Researcher: The target is a glycosyltransferase family 2 protein from Phocaeicola coprocola.

Target sequence: MKLSIIVPMCNSEKYIRTCLDSLVKQDLCIDDYEIIIINYGSSDNSEEIVKEYMKQYPQILLYSQENGGQSKARNKGISLARGQYVCLVHSPYN

Starting minibinder sequence: MTEEDKRILNRDLSRAMPRVVKTIKEDKTPDPPEPVLKPFAIVPIPGTDGALEVALYKMPPGFNQ

Here is the predicted structure of the unmutated complex.
């Protein structure tokens, strides 16, 4: 496992499909990367969209938890990561 | 994340990922002996004026195995 991509997700139904479409098209073998989606308290269709993608893309993993904020979700994703490299989006001011 | 941050993540994460993958493939540094809390590389997400970044961390061998 080379790369773990950590994606915290909350109420992202408008955006998550486009995000996943981009993430599943990496120049890496499917066994060399994983996409770890941390759903933290979505009340929209975000989780269902991710589950739809998981049927076709086995590199996508989904974990759901209550909304404790983005930092807690990010930390959960890091604790689950198996990659030599871990990749996440963050604000440099927090 | 704000609604703007979610929109930018969807659009612009794909623009950052090729540089992330290239960085991984070109990395010649030794494996760290322990988990490092600072990023190995930072890839700014275009259009955010540095408000959002993709942080890339390199992990020790056997981390979470």
């Amino acid at each position: 496992m080379k790369l773990s991509i950590i994606v915290p997700m909350c109420n992202s139904e408008k955006y998550i499909r486009t995000c996943l479409d981009s993430l599943v098209k990496q120049d890496l073998c499917i066994d060399d990367y994983e996409i770890i989606i941390i759903n933290y308290g979505s009340s929209d269709n975000s989780e269902e969209i991710v589950k739809e993608y998981m049927k076709q893309y086995p590199q996508i993993l989904l974990y759901s938890q209550e909304n404790g904020g983005q930092s807690k979700a990010r930390n959960k994703g890091i604790s689950l990561a198996r990659g030599q490299y871990v990749c996440l989006v963050h604000s440099p001011y927090n | 994340m704000t609604e703007e941050d979610k929109r930018i993540l969807n659009r612009d994460l794909s623009r950052a990922m090729p540089r992330v993958v290239k960085t991984i493939k070109e990395d010649k540094t030794p494996d760290p002996p322990e988990p490092v809390l600072k990023p190995f590389a930072i890839v700014p997400i275009p259009g955010t004026d540095g408000a959002l970044e993709v942080a890339l961390y390199k992990m020790p061998p056997g981390f979470n195995q």

Modeller: The structures, and every gain or loss in binding, are computed predictions that no measurement has confirmed.

Researcher: What does L9I do in the binder's helix?

Modeller: It is predicted to be neutral. Leucine rests against the target's V89, and isoleucine does the same. Nearby contacts shift a little, but either greasy side chain seems to serve, so the starting design remains the current lead.

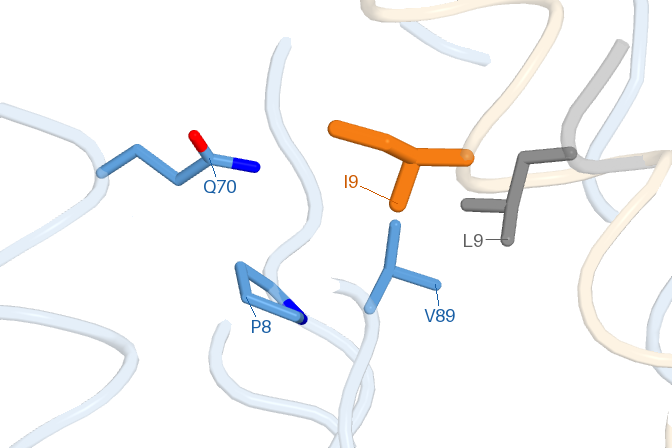
L9I near target P8, Q70 and V89, with the old side chain gray, the new one orange and target residues blue. Only one of the repeated predictions is pictured each time, with dashes for its possible hydrogen bonds; the text goes by what most predictions agree on, which may be fewer bonds.

Researcher: And R7L, in the same helix?

Modeller: The prediction is neutral here too. Arginine lies against the target's Y15, whereas leucine only grazes it. That contact apparently contributes little, and the mutation is not kept.

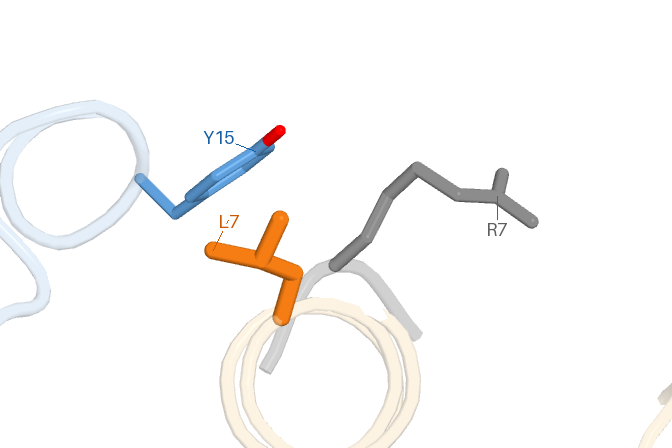
R7L beside target Y15.

Researcher: How does S14D fare?

Modeller: It is predicted to be beneficial and becomes the current lead. Serine on the binder's helix simply touches the target's S22. Aspartate hydrogen-bonds to that residue and forms a salt bridge with the target's K25. A negative charge placed near a hydroxyl and a lysine plausibly explains the gain.

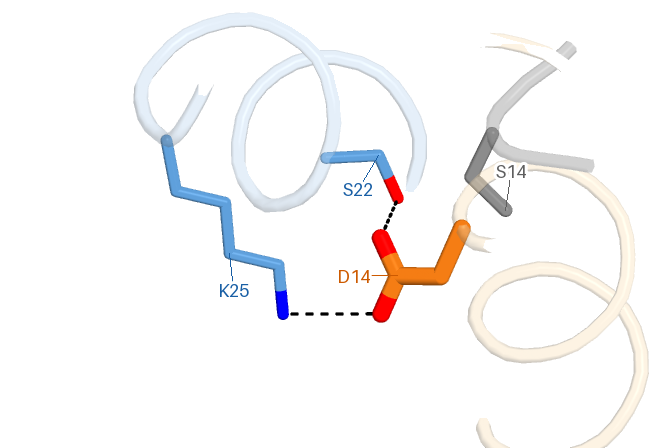
S14D with target S22 and K25.

Researcher: What about A51S, on the binder's second strand?

Modeller: That mutation is predicted to be deleterious and is dropped. Alanine only brushes the target from H90 to Y93, and serine makes no lasting contact. Several contacts elsewhere rearrange, including the loss of binder I45 against target Y15, but the local contacts offer no clear explanation.

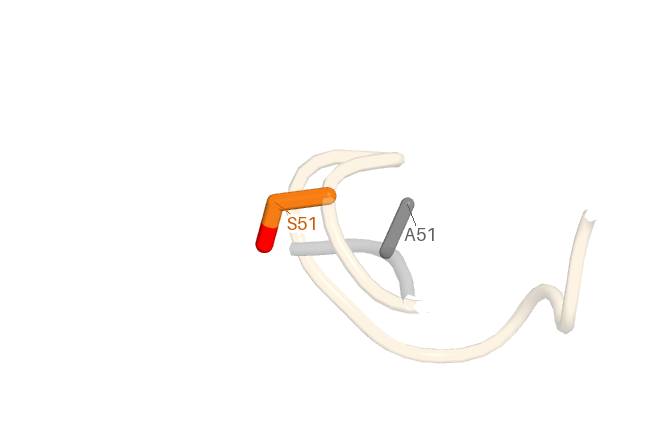
A51S, with the old binder laid onto the new pose and no target residue close enough to draw.

Researcher: What happens with M17E?

Modeller: The predicted effect is strongly deleterious, so methionine stays. It reaches from the binder's helix into a hydrophobic patch formed by the target's I5, L23 and C87. With glutamate, no reliable bound arrangement emerges, probably because burying a charge among those side chains is costly.

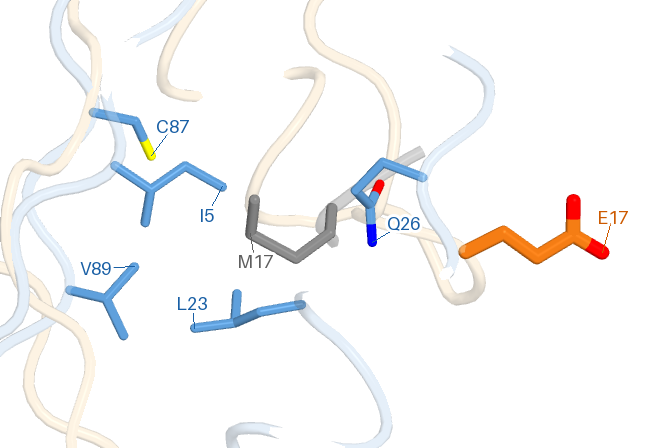
M17E, with the variant laid onto the earlier design's pose, near target I5, L23, Q26, C87 and V89.

Researcher: And I45L, in a binder loop?

Modeller: It comes out neutral in the prediction. Both isomers lean on the target's Y15, which suggests that the ring accepts either branching pattern. The current lead is unchanged.

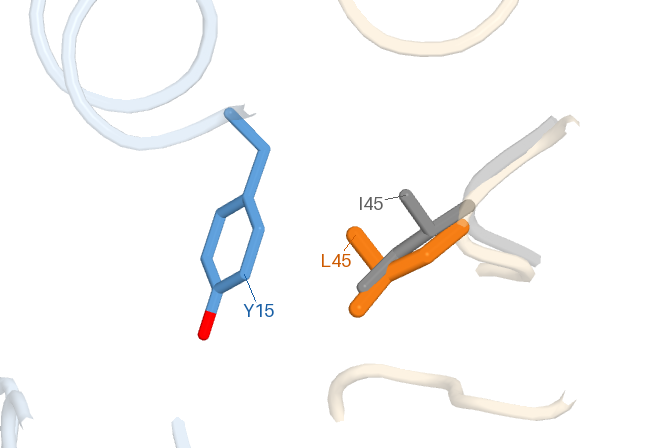
I45L beside target Y15.

Researcher: What does N10L do?

Modeller: This mutation is predicted to be beneficial, and it is carried forward. In the current lead, asparagine on the binder's helix hydrogen-bonds to the target's S22. Leucine gives up that bond but lies across T18, D21 and S22 on the target's helix. Although those residues are polar, covering their carbon atoms seems to be worth more than the single hydrogen bond.

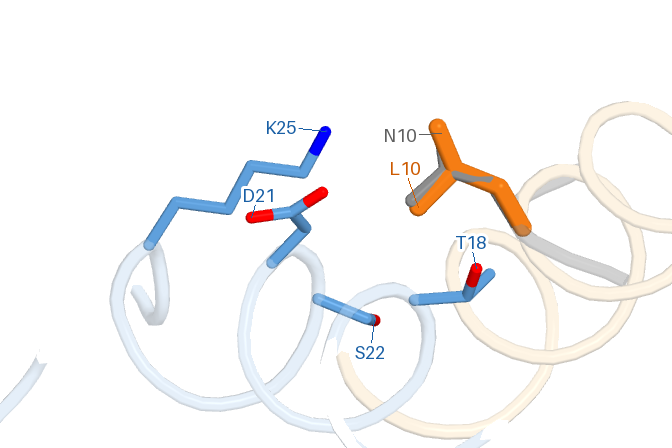
N10L with target T18, D21, S22 and K25.

Researcher: How about K58S, on the second strand?

Modeller: It is predicted to be highly deleterious and is discarded. Lysine lies against the target's Y85, and the serine variant has no dependable docked structure. Lysine's long carbon chain can cover an aromatic ring as serine cannot, so the loss may reflect length more than charge.

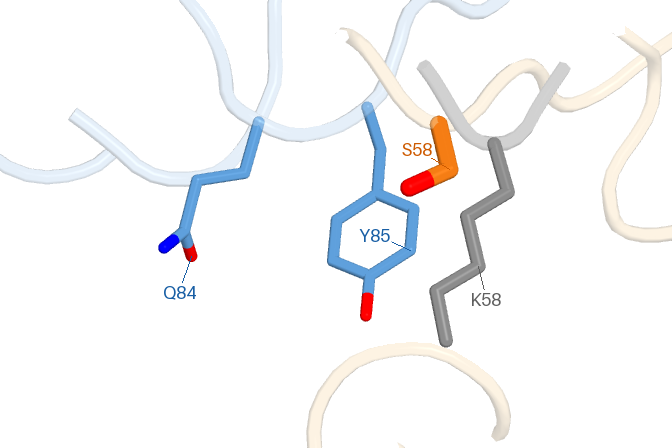
K58S near target Q84 and Y85.

Researcher: What comes of F63Y, in the binder's C-terminal loop?

Modeller: The prediction calls it beneficial, making this the current lead. Phenylalanine contacts only the target's I78. Tyrosine keeps that contact, adds A81 and V86, and hydrogen-bonds to the target backbone at A81 and G83. The added hydroxyl probably anchors the ring against this loop.

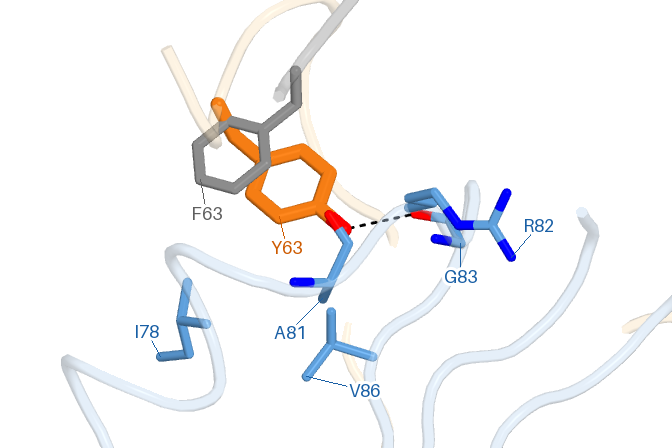
F63Y with target I78, A81, R82, G83 and V86.

Researcher: And L56F, on the second strand?

Modeller: A strongly deleterious effect is predicted, so leucine is retained. Both side chains touch the target's Y85 and C87, but with phenylalanine, binder V20 loses target C87 and binder Y63 loses target I78. The larger ring may fit poorly and push neighbouring parts of the interface apart.

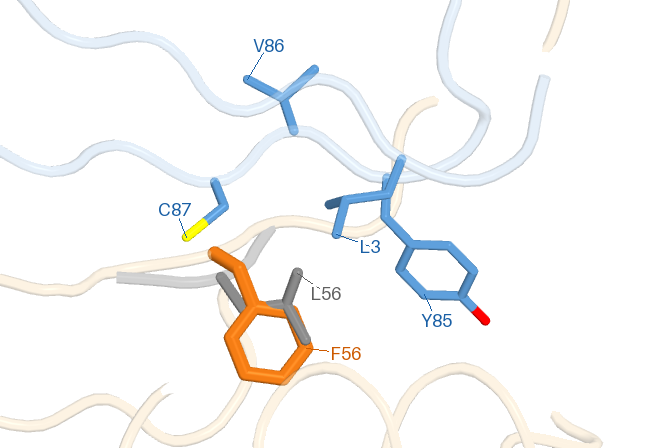
L56F with target L3, Y85, V86 and C87.

Researcher: What does Y63D do?

Modeller: It is predicted to be severely deleterious, and tyrosine stays. Aspartate holds none of tyrosine's contacts with the target's I78, A81, G83 and V86, and binder N64 also loses its hydrogen bond to the target's A81 backbone. A short, charged side chain presumably can neither cover the hydrophobic surface nor replace the hydroxyl as a hydrogen-bond donor.

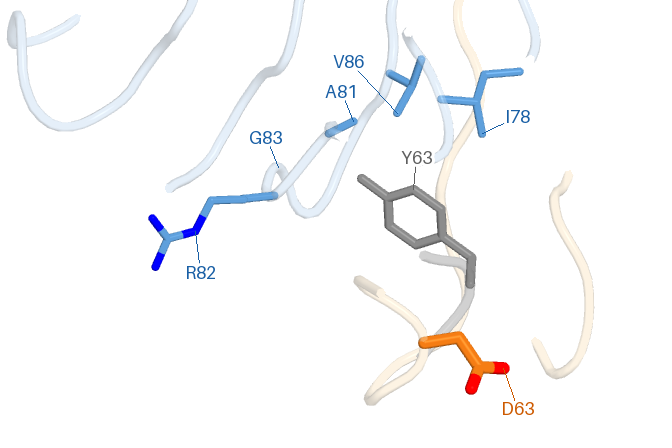
Y63D near target I78, A81, R82, G83 and V86.

Researcher: How does L10D fare?

Modeller: It too is predicted to be strongly deleterious and is set aside. Leucine's contacts with the target's T18, D21 and S22 vanish, and the binder's M1 and L9 lose contacts as well. Aspartate offers little greasy surface and may be repelled by the target's D21, which would explain why the charge that suits binder position 14 is unwelcome one turn away.

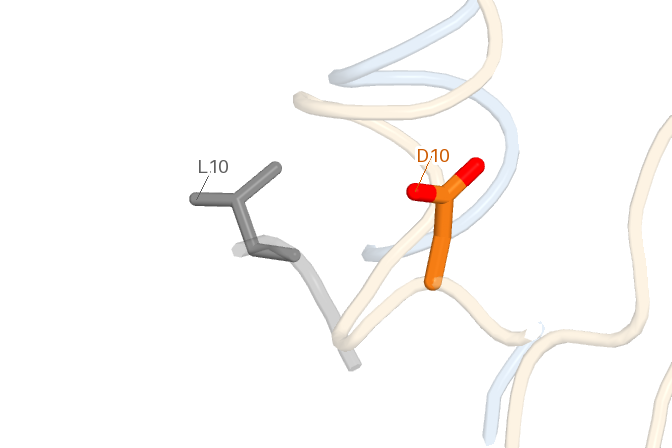
L10D, with the old binder laid onto the new pose and no target residue near enough to show.

Researcher: What about E53I, on the second strand?

Modeller: The predicted result is neutral, and glutamate stays. Isoleucine loses a side-chain hydrogen bond to the target's H90, but still touches H90 and P92 and keeps the backbone-to-backbone bond with H90. The strand pairing appears to matter more than the side chain.

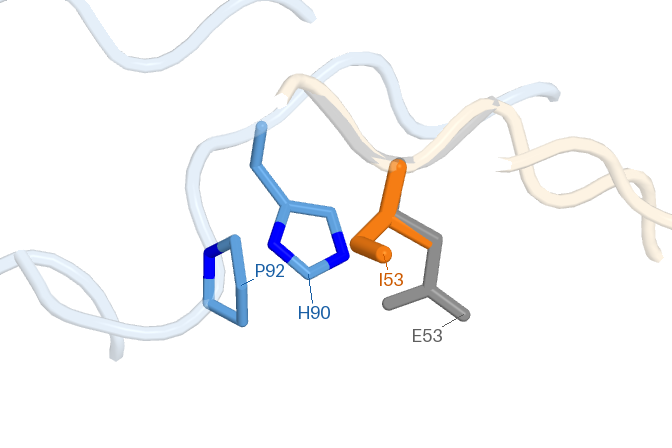
E53I with target H90 and P92.

Researcher: And L56Q?

Modeller: That is predicted to be very deleterious and is not adopted. Where leucine nestles against the target's Y85 and C87, glutamine leaves the complex without a credible pose. Taken with L56F, this suggests a site that needs both a nonpolar side chain and a shape close to leucine's.

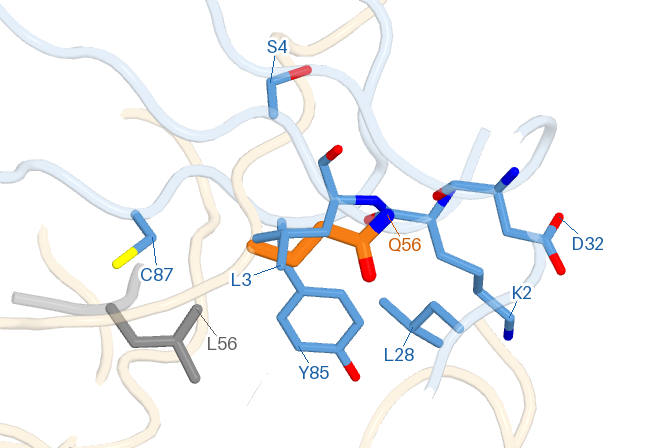
L56Q, with the variant laid onto the earlier design's pose, near target residues including L3, Y85 and C87.

Researcher: What happens with I24L, in the binder's helix?

Modeller: It is predicted to be neutral. Either residue sits against the target's L3 and Y85, so this hydrophobic spot seems to tolerate both shapes. The current lead keeps isoleucine.

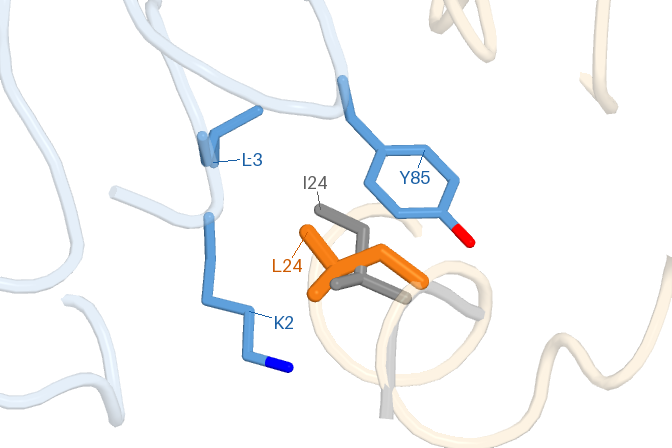
I24L with target K2, L3 and Y85.

Researcher: How does the pair P39F/A51S do?

Modeller: Together they are predicted to be beneficial, and both enter the current lead. Position 39, on the binder's first strand, has no persistent target contact with either residue. Position 51 only skims the target's H90, S91 and P92 before and after, while binder E53 loses its side-chain bond to H90. These contacts don't explain the gain. A51S alone is predicted to be deleterious in an earlier background, but P39F has no trial of its own, so neither can take the credit.

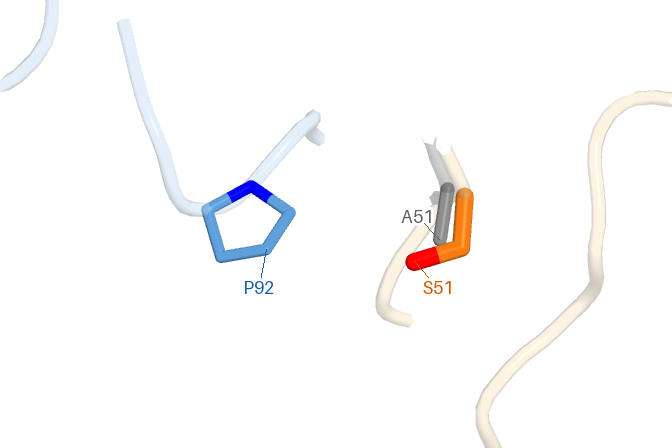
A51S near target P92.

Researcher: And I24L on this background?

Modeller: Once more the prediction is neutral, and isoleucine remains. Leucine keeps the target's L3 and Y85 but lets go of K2, a contact that seems dispensable.

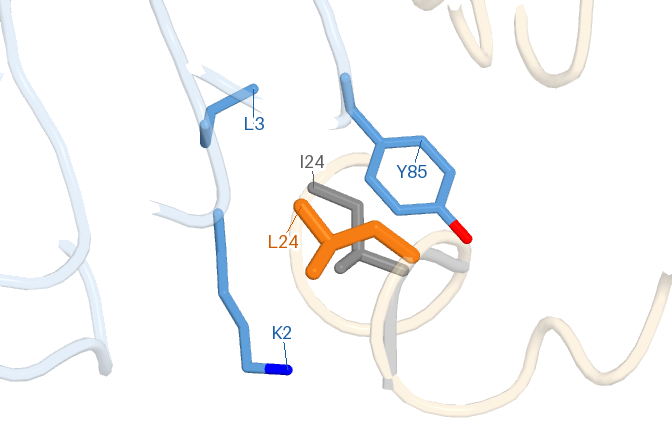
I24L in the updated binder, with target K2, L3 and Y85.

Researcher: What does F39P/Y63F do?

Modeller: This double reversion is predicted to be strongly deleterious and is rejected. Position 39 again makes no stable target contact. Phenylalanine at 63 hardly reaches the target's I78, and lacks tyrosine's contacts with A81 and V86 and its bonds to the A81 and G83 backbone. Contacts along the binder's helix also shift. Losing the hydroxyl probably contributes, given the F63Y trial, but the two mutations' shares cannot be separated.

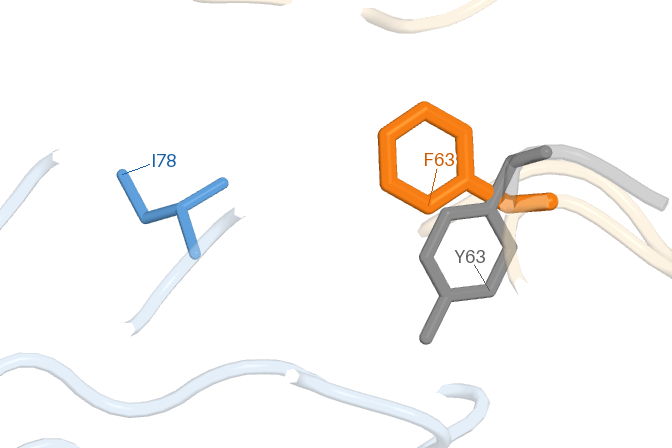
Y63F beside target I78, with the old binder laid onto the new pose.

Researcher: How about E53S?

Modeller: It is predicted to be neutral and is not kept. Serine gives up glutamate's contact with the target's P92 but preserves the backbone bond to H90. As with isoleucine, the main chain seems to do the work here.

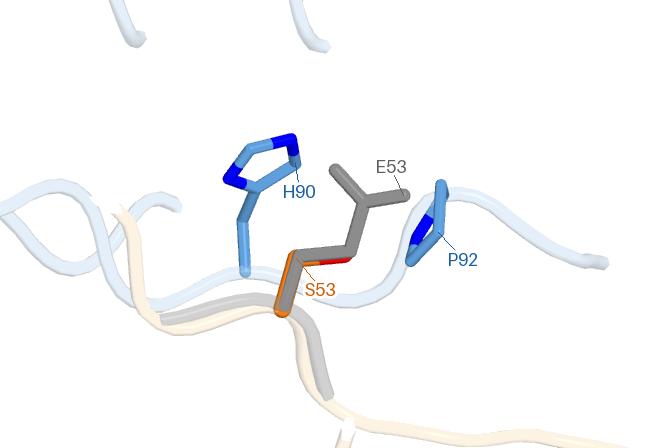
E53S with target H90 and P92.

Researcher: Which design is best overall?

Modeller: The one carrying N10L/S14D/P39F/A51S/F63Y. It is predicted to bind far better than the starting design, and its interface is modelled with confidence.

Its sequence is: MTEEDKRILLRDLDRAMPRVVKTIKEDKTPDPPEPVLKFFAIVPIPGTDGSLEVALYKMPPGYNQ

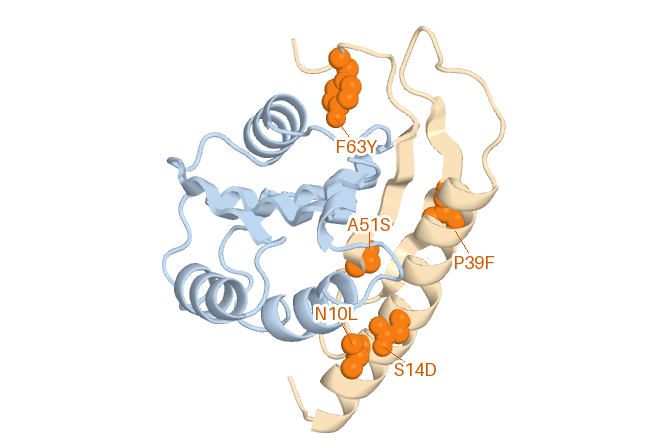
The whole final complex, with the target pale blue, the binder pale orange and side chains that differ from the start as orange spheres.

Researcher: So what does this target want from a binder?

Modeller: The predictions favor a strand whose backbone, at binder positions 53, 55, 57 and 59, pairs with the target's H90, L88, V86 and Q84. Along it, they favor leucine at 56 against the target's Y85 and C87, and a long side chain such as lysine at 58 over Y85.

On the binder's helix, they favor leucine at 10 across the target's T18, D21 and S22, aspartate at 14 for the target's S22 and K25, and hydrophobic methionine at 17 near the target's L23. In the tail, tyrosine at 63 supplies both a ring for the target's I78 and V86 and a hydroxyl for the A81 and G83 backbone.

Binder positions 7, 9, 24, 45 and 53 tolerate the swaps tried, while F39 and S51 are supported only as a pair. The predictions argue against acidic residues at 10, 17 or 63, a bulky ring or polar amide at 56, and shortening 58 to serine.